# A nanobody against a response regulator receiver protein

The nanobody covered a patch of the Nitrosopumilus response regulator receiver protein where hydrophobic side chains from helices lay beside an exposed loop, with charged residues around the rim.

Target sequence: MGLTVQTCIIVDDDVQITELFSELMSLQGLTVLATGHNGLDAIKLYEKHNPDVVFLDVEMPKLNGIQALKEIKEIDSSANVVIVTGSTSGDIEKQLKENGVTEIVYKPFDIKKIGKIIESLNDTVSIYQ

Starting nanobody: EVQLVESGGGLVQPGGSLRLSCAASGFTILDYTIGWFRQAPGQEREFVAAIIVIAGIIDYSDSAEGRFTISRDNAKNTVYLQMNSLKPEDTGVYFCARGPPLRLRRDPDVWGQGTQVTVSS

Modelled complex:
């Protein structure tokens, strides 16, 4: 059974960013099932859509991305959560890793990295199986 | 009065570095992709690098990757191109350009006047 990442949700508090990132993921061949704008949205949309990957910003109002990651992992310990952040704090990075983040992408990043991340997710699933 | 003004060009030895600036006025860079093109004598203008400013997503040409870094300062409404490990083939006029977020390469709509970069012994 080969697993190919096909679907995603995108969560960022900036509507312009979720719109741009959605267009970019579609160009990479992913289906964007939904977009959200805070950590509570991330959890709700994960439960509703069961996406192959979540792209999630760390610094959001209300419920931040670290907290959203923790809650999503409680729902599905195998969830693929990719954190996209401008933040580079060592403490934040440690907390994300402790909570089972799949990948951390630091802004600014090269557009080619998106394809590499998708490819890596397919390999990561293979490694853990 | 939408404008892009380049600065920071000059003469540098091979292996050297330069930092180009592109100061924008009449609009906010946050709404656009800002990038750099260059034109060597007798050649067509070619893409170098771009940044989708609001998203922090960067696109480098093959020749720029690994040597050049594009960045922005939103408070100064300015985009920079840090060029390291310069080679004689990087010689040319460097133009700043503005375009819609995912379409700068195809549909640039504002150009600067250009700044000369010369890499020579």
């Amino acid at each position: 059974m080969g697993l190919t990442v096909q679907t995603c949700i995108i969560v960022d508090d900036d509507v312009q960013i979720t719109e741009l990132f959605s267009e970019l993921m579609s160009l990479q061949g992913l289906t964007v099932l939904a977009t959200g704008h805070n950590g509570l949205d991330a959890i709700k949309l994960y439960e509703k859509h069961n996406p192959d990957v979540v792209f999630l910003d760390v610094e959001m109002p209300k419920l931040n991305g670290i907290q959203a990651l923790k809650e999503i992992k409680e729902i599905d310990s195998s969830a693929n959560v990719v954190i996209v952040t401008g933040s580079t704090s060592g403490d934040i990075e440690k907390q994300l890793k402790e909570n089972g983040v799949t990948e951390i992408v630091y802004k600014p990043f090269d557009i080619k990295k998106i394809g590499k991340i998708i490819e890596s997710l397919n390999d990561t699933v293979s490694i853990y199986q | 009065e939408v404008q892009l003004v380049e600065s920071g060009g000059g003469l540098v030895q091979p292996g050297g570095s330069l930092r180009l600036s592109c100061a924008a006025s009449g609009f906010t860079i946050l709404d656009y992709t800002i990038g750099w093109f260059r034109q060597a004598p007798g050649q067509e203008r070619e893409f170098v690098a771009a940044i989708i400013v609001i998203a922090g997503i960067i696109d480098y040409s093959d020749s720029a990757e690994g040597r050049f870094t594009i960045s922005r300062d939103n408070a100064k409404n300015t985009v920079y191109l840090q060029m390291n490990s310069l080679k004689p083939e990087d010689t040319g006029v460097y133009f700043c350009a503005r375009g819609p977020p995912l379409r700068l390469r195809r549909d640039p709509d504002v150009w600067g006047q250009g700044t000369q970069v010369t890499v020579s012994s």

All structures and effects described here were model predictions, untested by experiment. Numbering runs sequentially along each chain and follows no antibody scheme.

At the start, binder G56 and I58 in CDR2 made backbone-to-backbone hydrogen bonds with target F109, and I58 made another with target I111. CDR3 rested on the helix carrying target L20 and E23, while framework residues Y60 and E65 reached target K112. Each step mutated the template, meaning the best design so far.

## CDR3 and the helix

Step 1, L102->A, shortened a leucine that lay against target E23. The mutation rendered the binder less sticky in the prediction, and the template was kept. No reliable pose emerged, so lost packing against the helix was only a plausible cause.

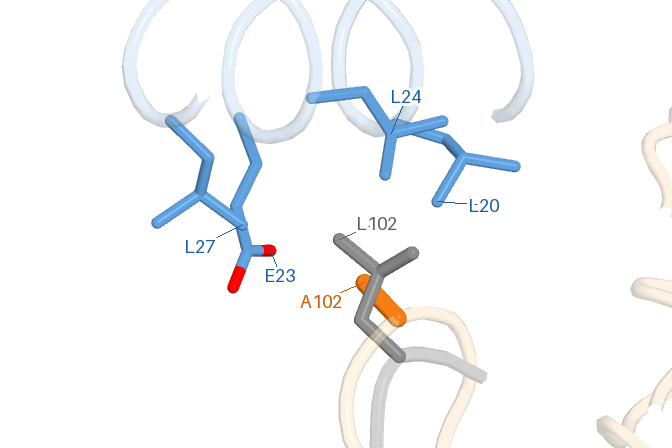
L102->A beside target L20, E23, L24 and L27, with the old side chain gray, the new one orange and target residues blue. Here and below, any dashes link polar atoms that lie close in one sampled model; some don't hold up in repeat predictions, and the text doesn't count them.

## The center of the hydrophobic patch

Step 2, I57->Y, replaced an isoleucine nestled among target F21, F109 and I111. Its predicted effect was to reduce binding sharply. The variant could not be placed with confidence; perhaps the site had too little room for a ring.

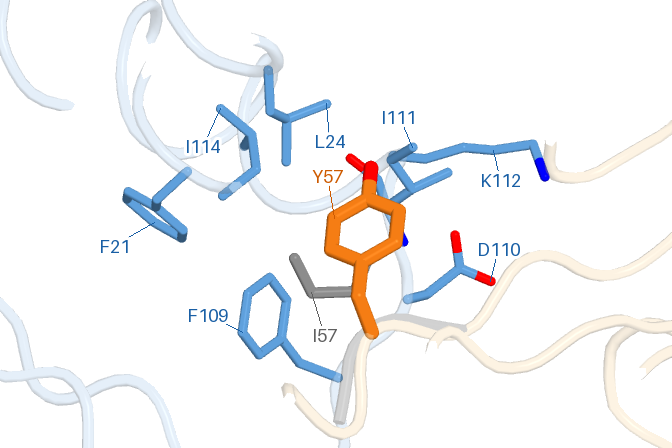
I57->Y laid onto the template's pose, near target F21, L24, F109 and I111.

Step 3, I57->T, put a smaller, polar residue at the same position. Assessed against the target, it showed a large predicted loss in affinity, again without a dependable pose. Threonine is branched like isoleucine, but its hydroxyl probably suited these nonpolar neighbors poorly.

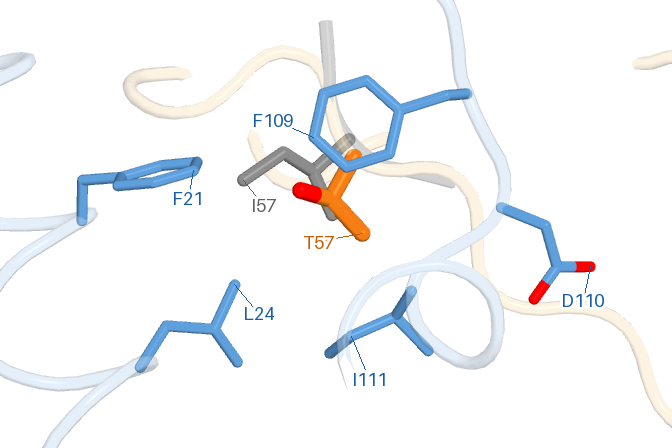
I57->T laid onto the template's pose, among target F21, L24, F109 and I111.

## Between the helix and the loop

Step 4, G56->R + L104->F, changed a glycine that bonded through its backbone to target F109 and a leucine with no lasting contact. The variant was predicted to engage the target more strongly and became the template. R56 kept the hydrogen bond and added packing against target K107 and P108, whereas F104 found no steady partner. The added loop contact was a likely contributor, although neither mutation was tested alone.

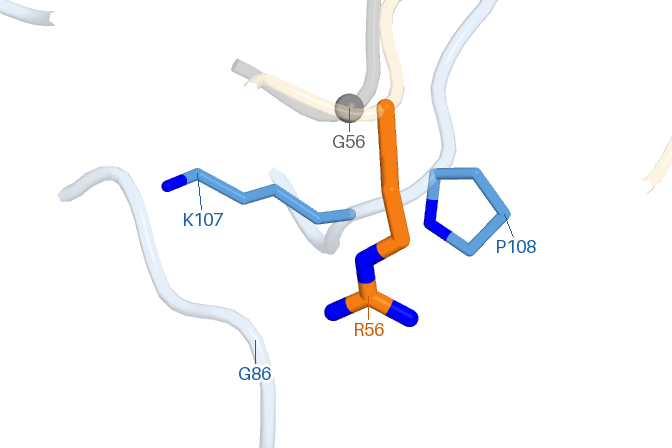
G56->R beside target G86, K107 and P108.

Step 5, A55->V + D59->A, altered an alanine that grazed target I17 and K107 and an aspartate that leaned on target I111. Afterward, the modelled binder held on far more loosely than the template, and the pair was dropped. With no trustworthy pose, contacts could not show which mutation was responsible.

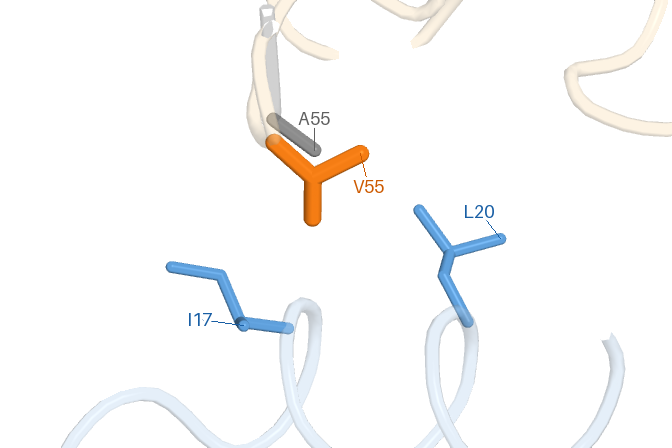
A55->V near target I17 and L20.

Step 6, A55->L + G99->L + R103->S, changed the same alanine and two CDR3 residues that lacked stable target contacts. Introducing them brought a steep decline in predicted binding, and the template stayed. The pose was uncertain and the cause unresolved.

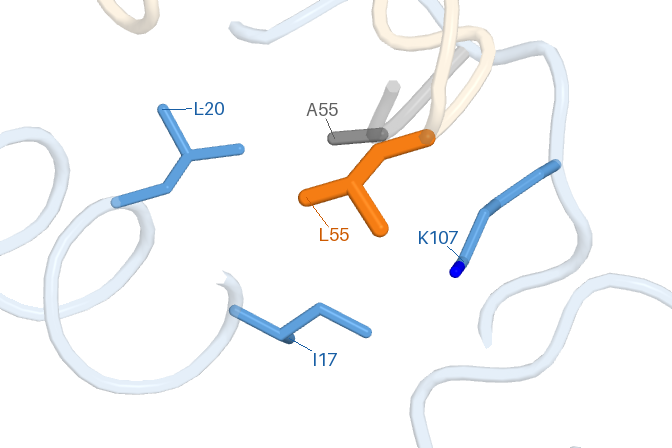
A55->L near target I17, L20 and K107.

Step 7 was A55->L + R56->Q + L102->A. In the template, A55 only brushed the target, R56 lay along target K107 and P108, and L102 touched target L20, E23 and L24. The mutations made the modelled binder stickier, and all three were carried forward.

L55 now reached target I17, L20, F21 and L24, Q56 preserved the loop contacts, and A102 retained only target E23. Binder I52 and P101 gained packing against target L24 and L20, respectively. Fuller coverage of the hydrophobic helix face may have outweighed any cost of L102->A, which had been unfavorable alone in the starting design.

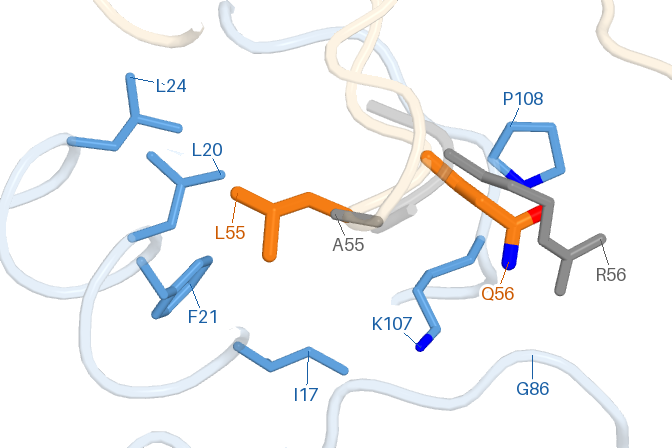
R56->Q and A55->L with target I17, L20, F21, L24, K107 and P108.

## The central patch and the base of CDR3

Step 8, I57->V, trimmed one carbon from the side chain touching target F21, F109 and I111. It did essentially nothing to predicted binding, and the template kept isoleucine. Valine touched target L24, F109 and I111, suggesting that either compact aliphatic residue could serve here.

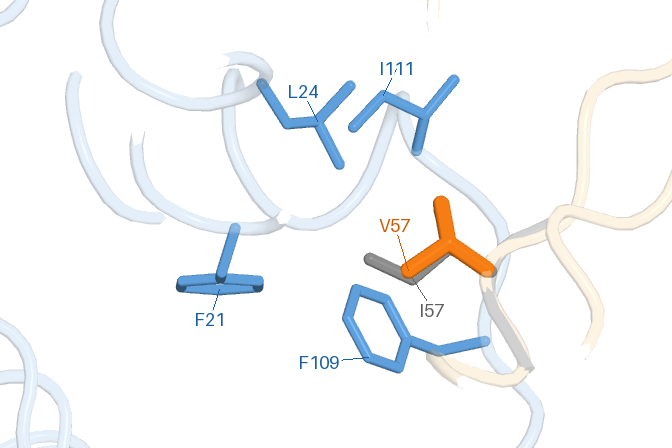
I57->V among target F21, L24, F109 and I111.

Step 9, G99->L, replaced a CDR3 glycine with no persistent target contact. The computed result was a gain in affinity, and the variant became the template. L99 made no steady contact either, but binder F104 now packed against target I111, and binder D59 formed a salt bridge with target K112 while approaching the like-charged target D110. Leucine may have acted indirectly, by shaping CDR3.

Two mutations from step 6 had now appeared in improved designs. That cast suspicion on the third, R103->S, although the backgrounds differed.

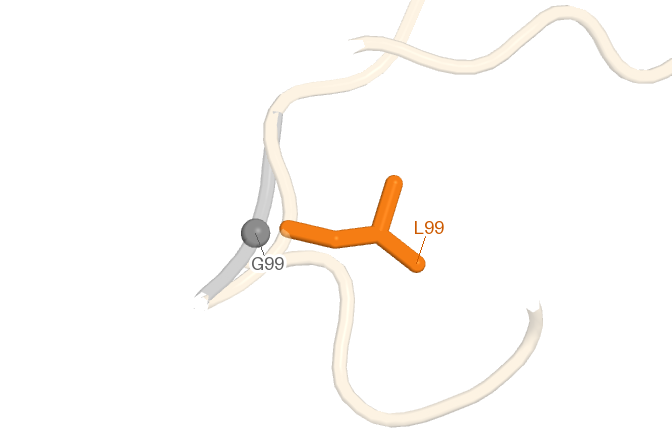
G99->L, with no target residue close enough to be drawn.

## CDR2 and its flanking loops

Step 10 was D31->S + L55->K + D59->F. D31 skimmed target Q16, L55 covered target I17, L20 and F21, and D59 touched target I111 and paired with target K112. The binder was expected to hold on far more loosely, and the template stood. No convincing pose was found. A charge on the hydrophobic face and the removal of a salt bridge were both plausible costs.

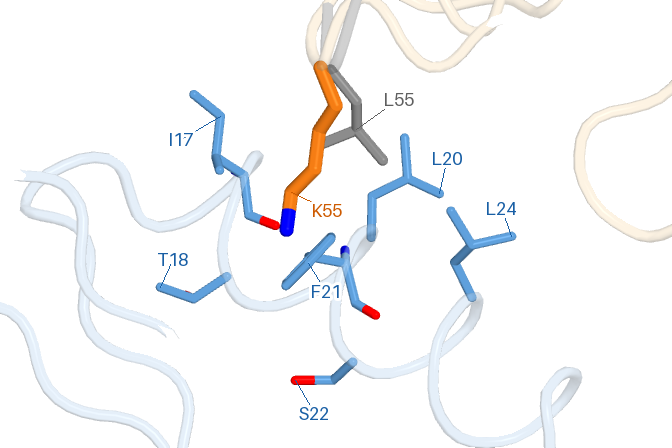
L55->K laid onto the template's pose, near target I17, L20, F21 and L24.

Step 11, L55->A + Q56->G + F104->P, changed the leucine on the helix, the glutamine along the loop and a phenylalanine resting on target L24 and I111. These mutations produced a large decline in modelled binding and were discarded. A55 merely brushed target I17 and K107, G56 kept only its backbone bond, and P104 had no stable contact. Binder I52 also lost target L20. The decline probably reflected thinner packing across the interface.

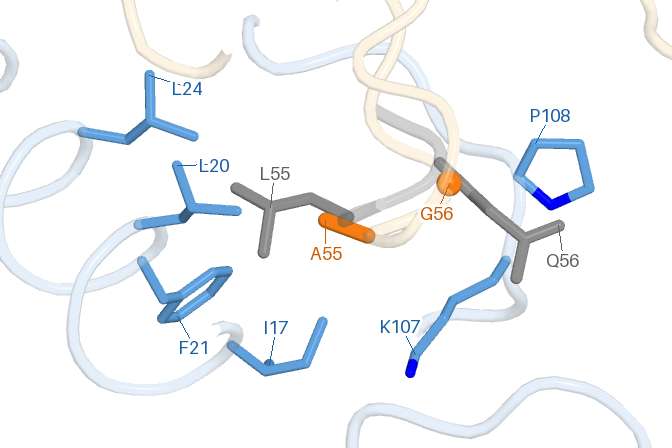
L55->A and Q56->G with target I17, L20, F21, L24, K107 and P108.

Step 12 was I54->Y + Q56->E + A102->K. I54 had touched target Q16 and I17, Q56 the target loop, and A102 target E23. The combination left the binder far less sticky in the model and was not kept.

Yet Y54 added a hydrogen bond to target D14 and wider packing, E56 kept the loop contacts, and K102 formed a salt bridge with target E23. Only the contact of binder I52 with target L20 disappeared, so the contacts did not explain so large a loss. In general, exposed polar pairs may gain little over their interactions with water.

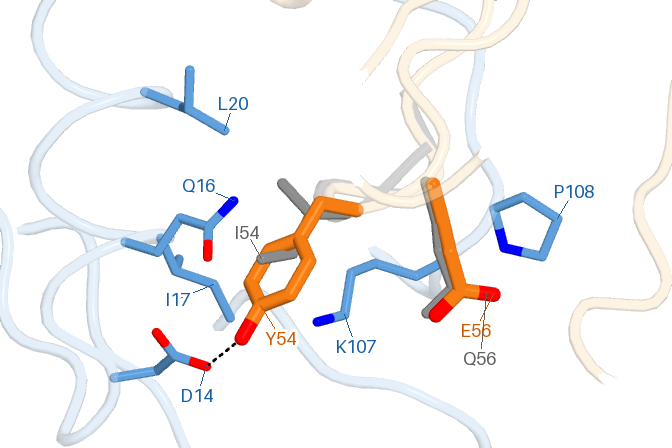
I54->Y and Q56->E with target D14, Q16, I17, L20, K107 and P108.

Step 13, L55->A + Q56->G + P101->L, shortened the same helix-facing and loop-facing residues as step 11 and replaced a proline lying on target L20. The predicted effect was a large reduction in binding, so the template remained. A55 and L101 made only glancing contacts, and G56 offered just its backbone bond. The shared outcome with step 11 suggested that the side chains at 55 and 56 mattered, without separating their roles.

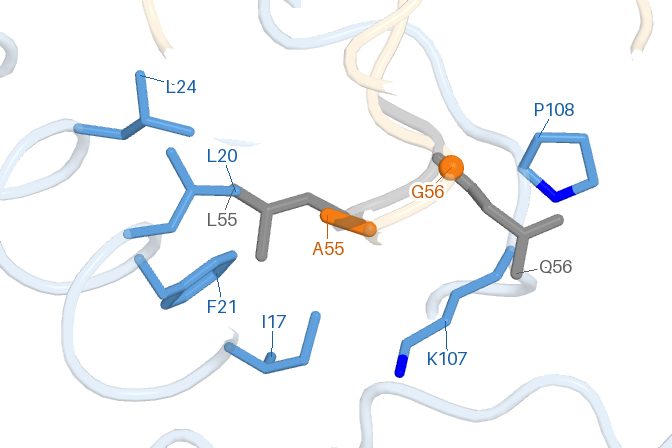
L55->A and Q56->G beside target I17, L20, F21, L24, K107 and P108.

Step 14 was I54->L + I57->W + A102->I. I54 lay against target Q16 and I17, I57 against target F21, L24, F109 and I111, and A102 against target E23. The variant was computed to engage the target far less strongly and was set aside. Each new residue touched more of the target, with W57 reaching target M25, and binder I58 gained loop contacts. However, binder I52 lost target L20 and binder L55 lost target F21. The bulky indole may have displaced its neighbors, consistent with the result for tyrosine at 57.

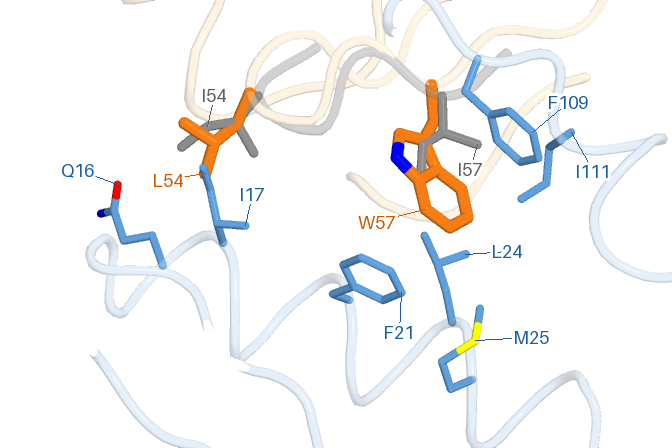
I57->W and I54->L with target Q16, I17, F21, L24, M25, F109 and I111.

Step 15 was L55->I + Q56->E + I58->N. L55 covered target I17, L20 and F21, Q56 lay on target K107 and P108, and I58 also touched P108. Afterward, the binder's predicted hold was far looser, and the template was retained.

I55 reached only target I17, E56 lost target K107, N58 lost target P108, and binder I57 lost target L24. The backbone bonds survived, N58 bonded to the backbone of target D110, and binder R103 paired with target E23. These polar gains apparently did not make up for the lost packing.

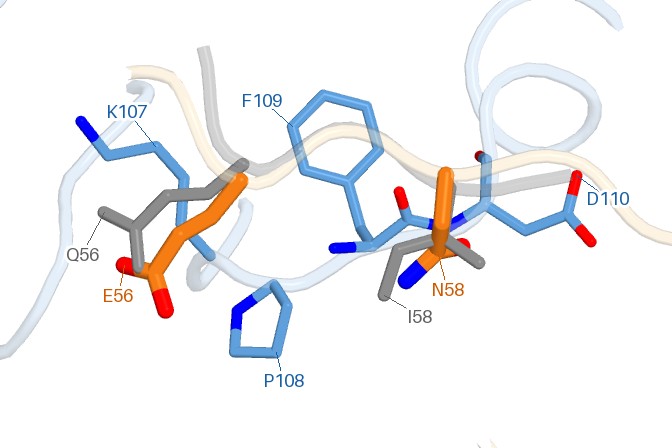
I58->N and Q56->E along target K107, P108, F109 and D110.

## The whole interface

The best design was the template from step 9, predicted to bind far better than the starting nanobody. It carried A55->L + G56->Q + G99->L + L102->A + L104->F.

Final nanobody: EVQLVESGGGLVQPGGSLRLSCAASGFTILDYTIGWFRQAPGQEREFVAAIIVILQIIDYSDSAEGRFTISRDNAKNTVYLQMNSLKPEDTGVYFCARLPPARFRRDPDVWGQGTQVTVSS

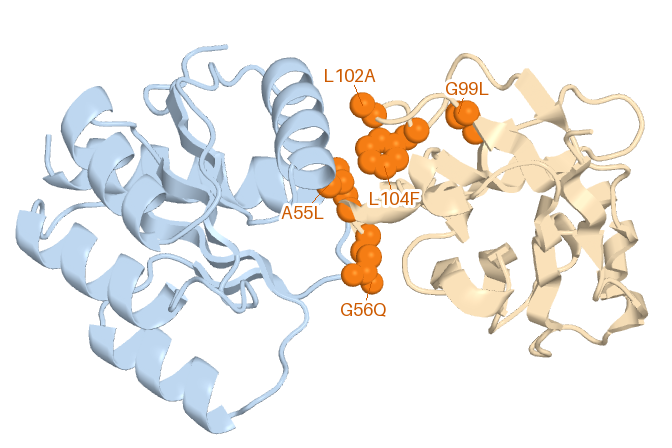
The final complex, with the target pale blue, the binder pale orange and side chains that differ from the start as orange spheres.

The predictions favored an interface carried by CDR2, with the backbone at binder positions 56 and 58 bonded to target F109 and I111. Position 57 gave the clearest evidence, calling for a compact aliphatic side chain, isoleucine or valine. Combined mutations pointed to leucine at 55 against the hydrophobic helix face, glutamine or arginine at 56 along target K107 and P108, and retention of I54, I58 and D59. In CDR3, leucine at 99 was favored despite having no steady contact, and it accompanied packing by F104.

The predictions disfavored large aromatic residues or threonine at 57. Less certainly, they disfavored lysine or beta-branched residues at 55, glutamate at 56, and stripping both positions back to alanine and glycine. Extra hydrogen bonds and salt bridges at the rim did not rescue variants that gave up hydrophobic packing.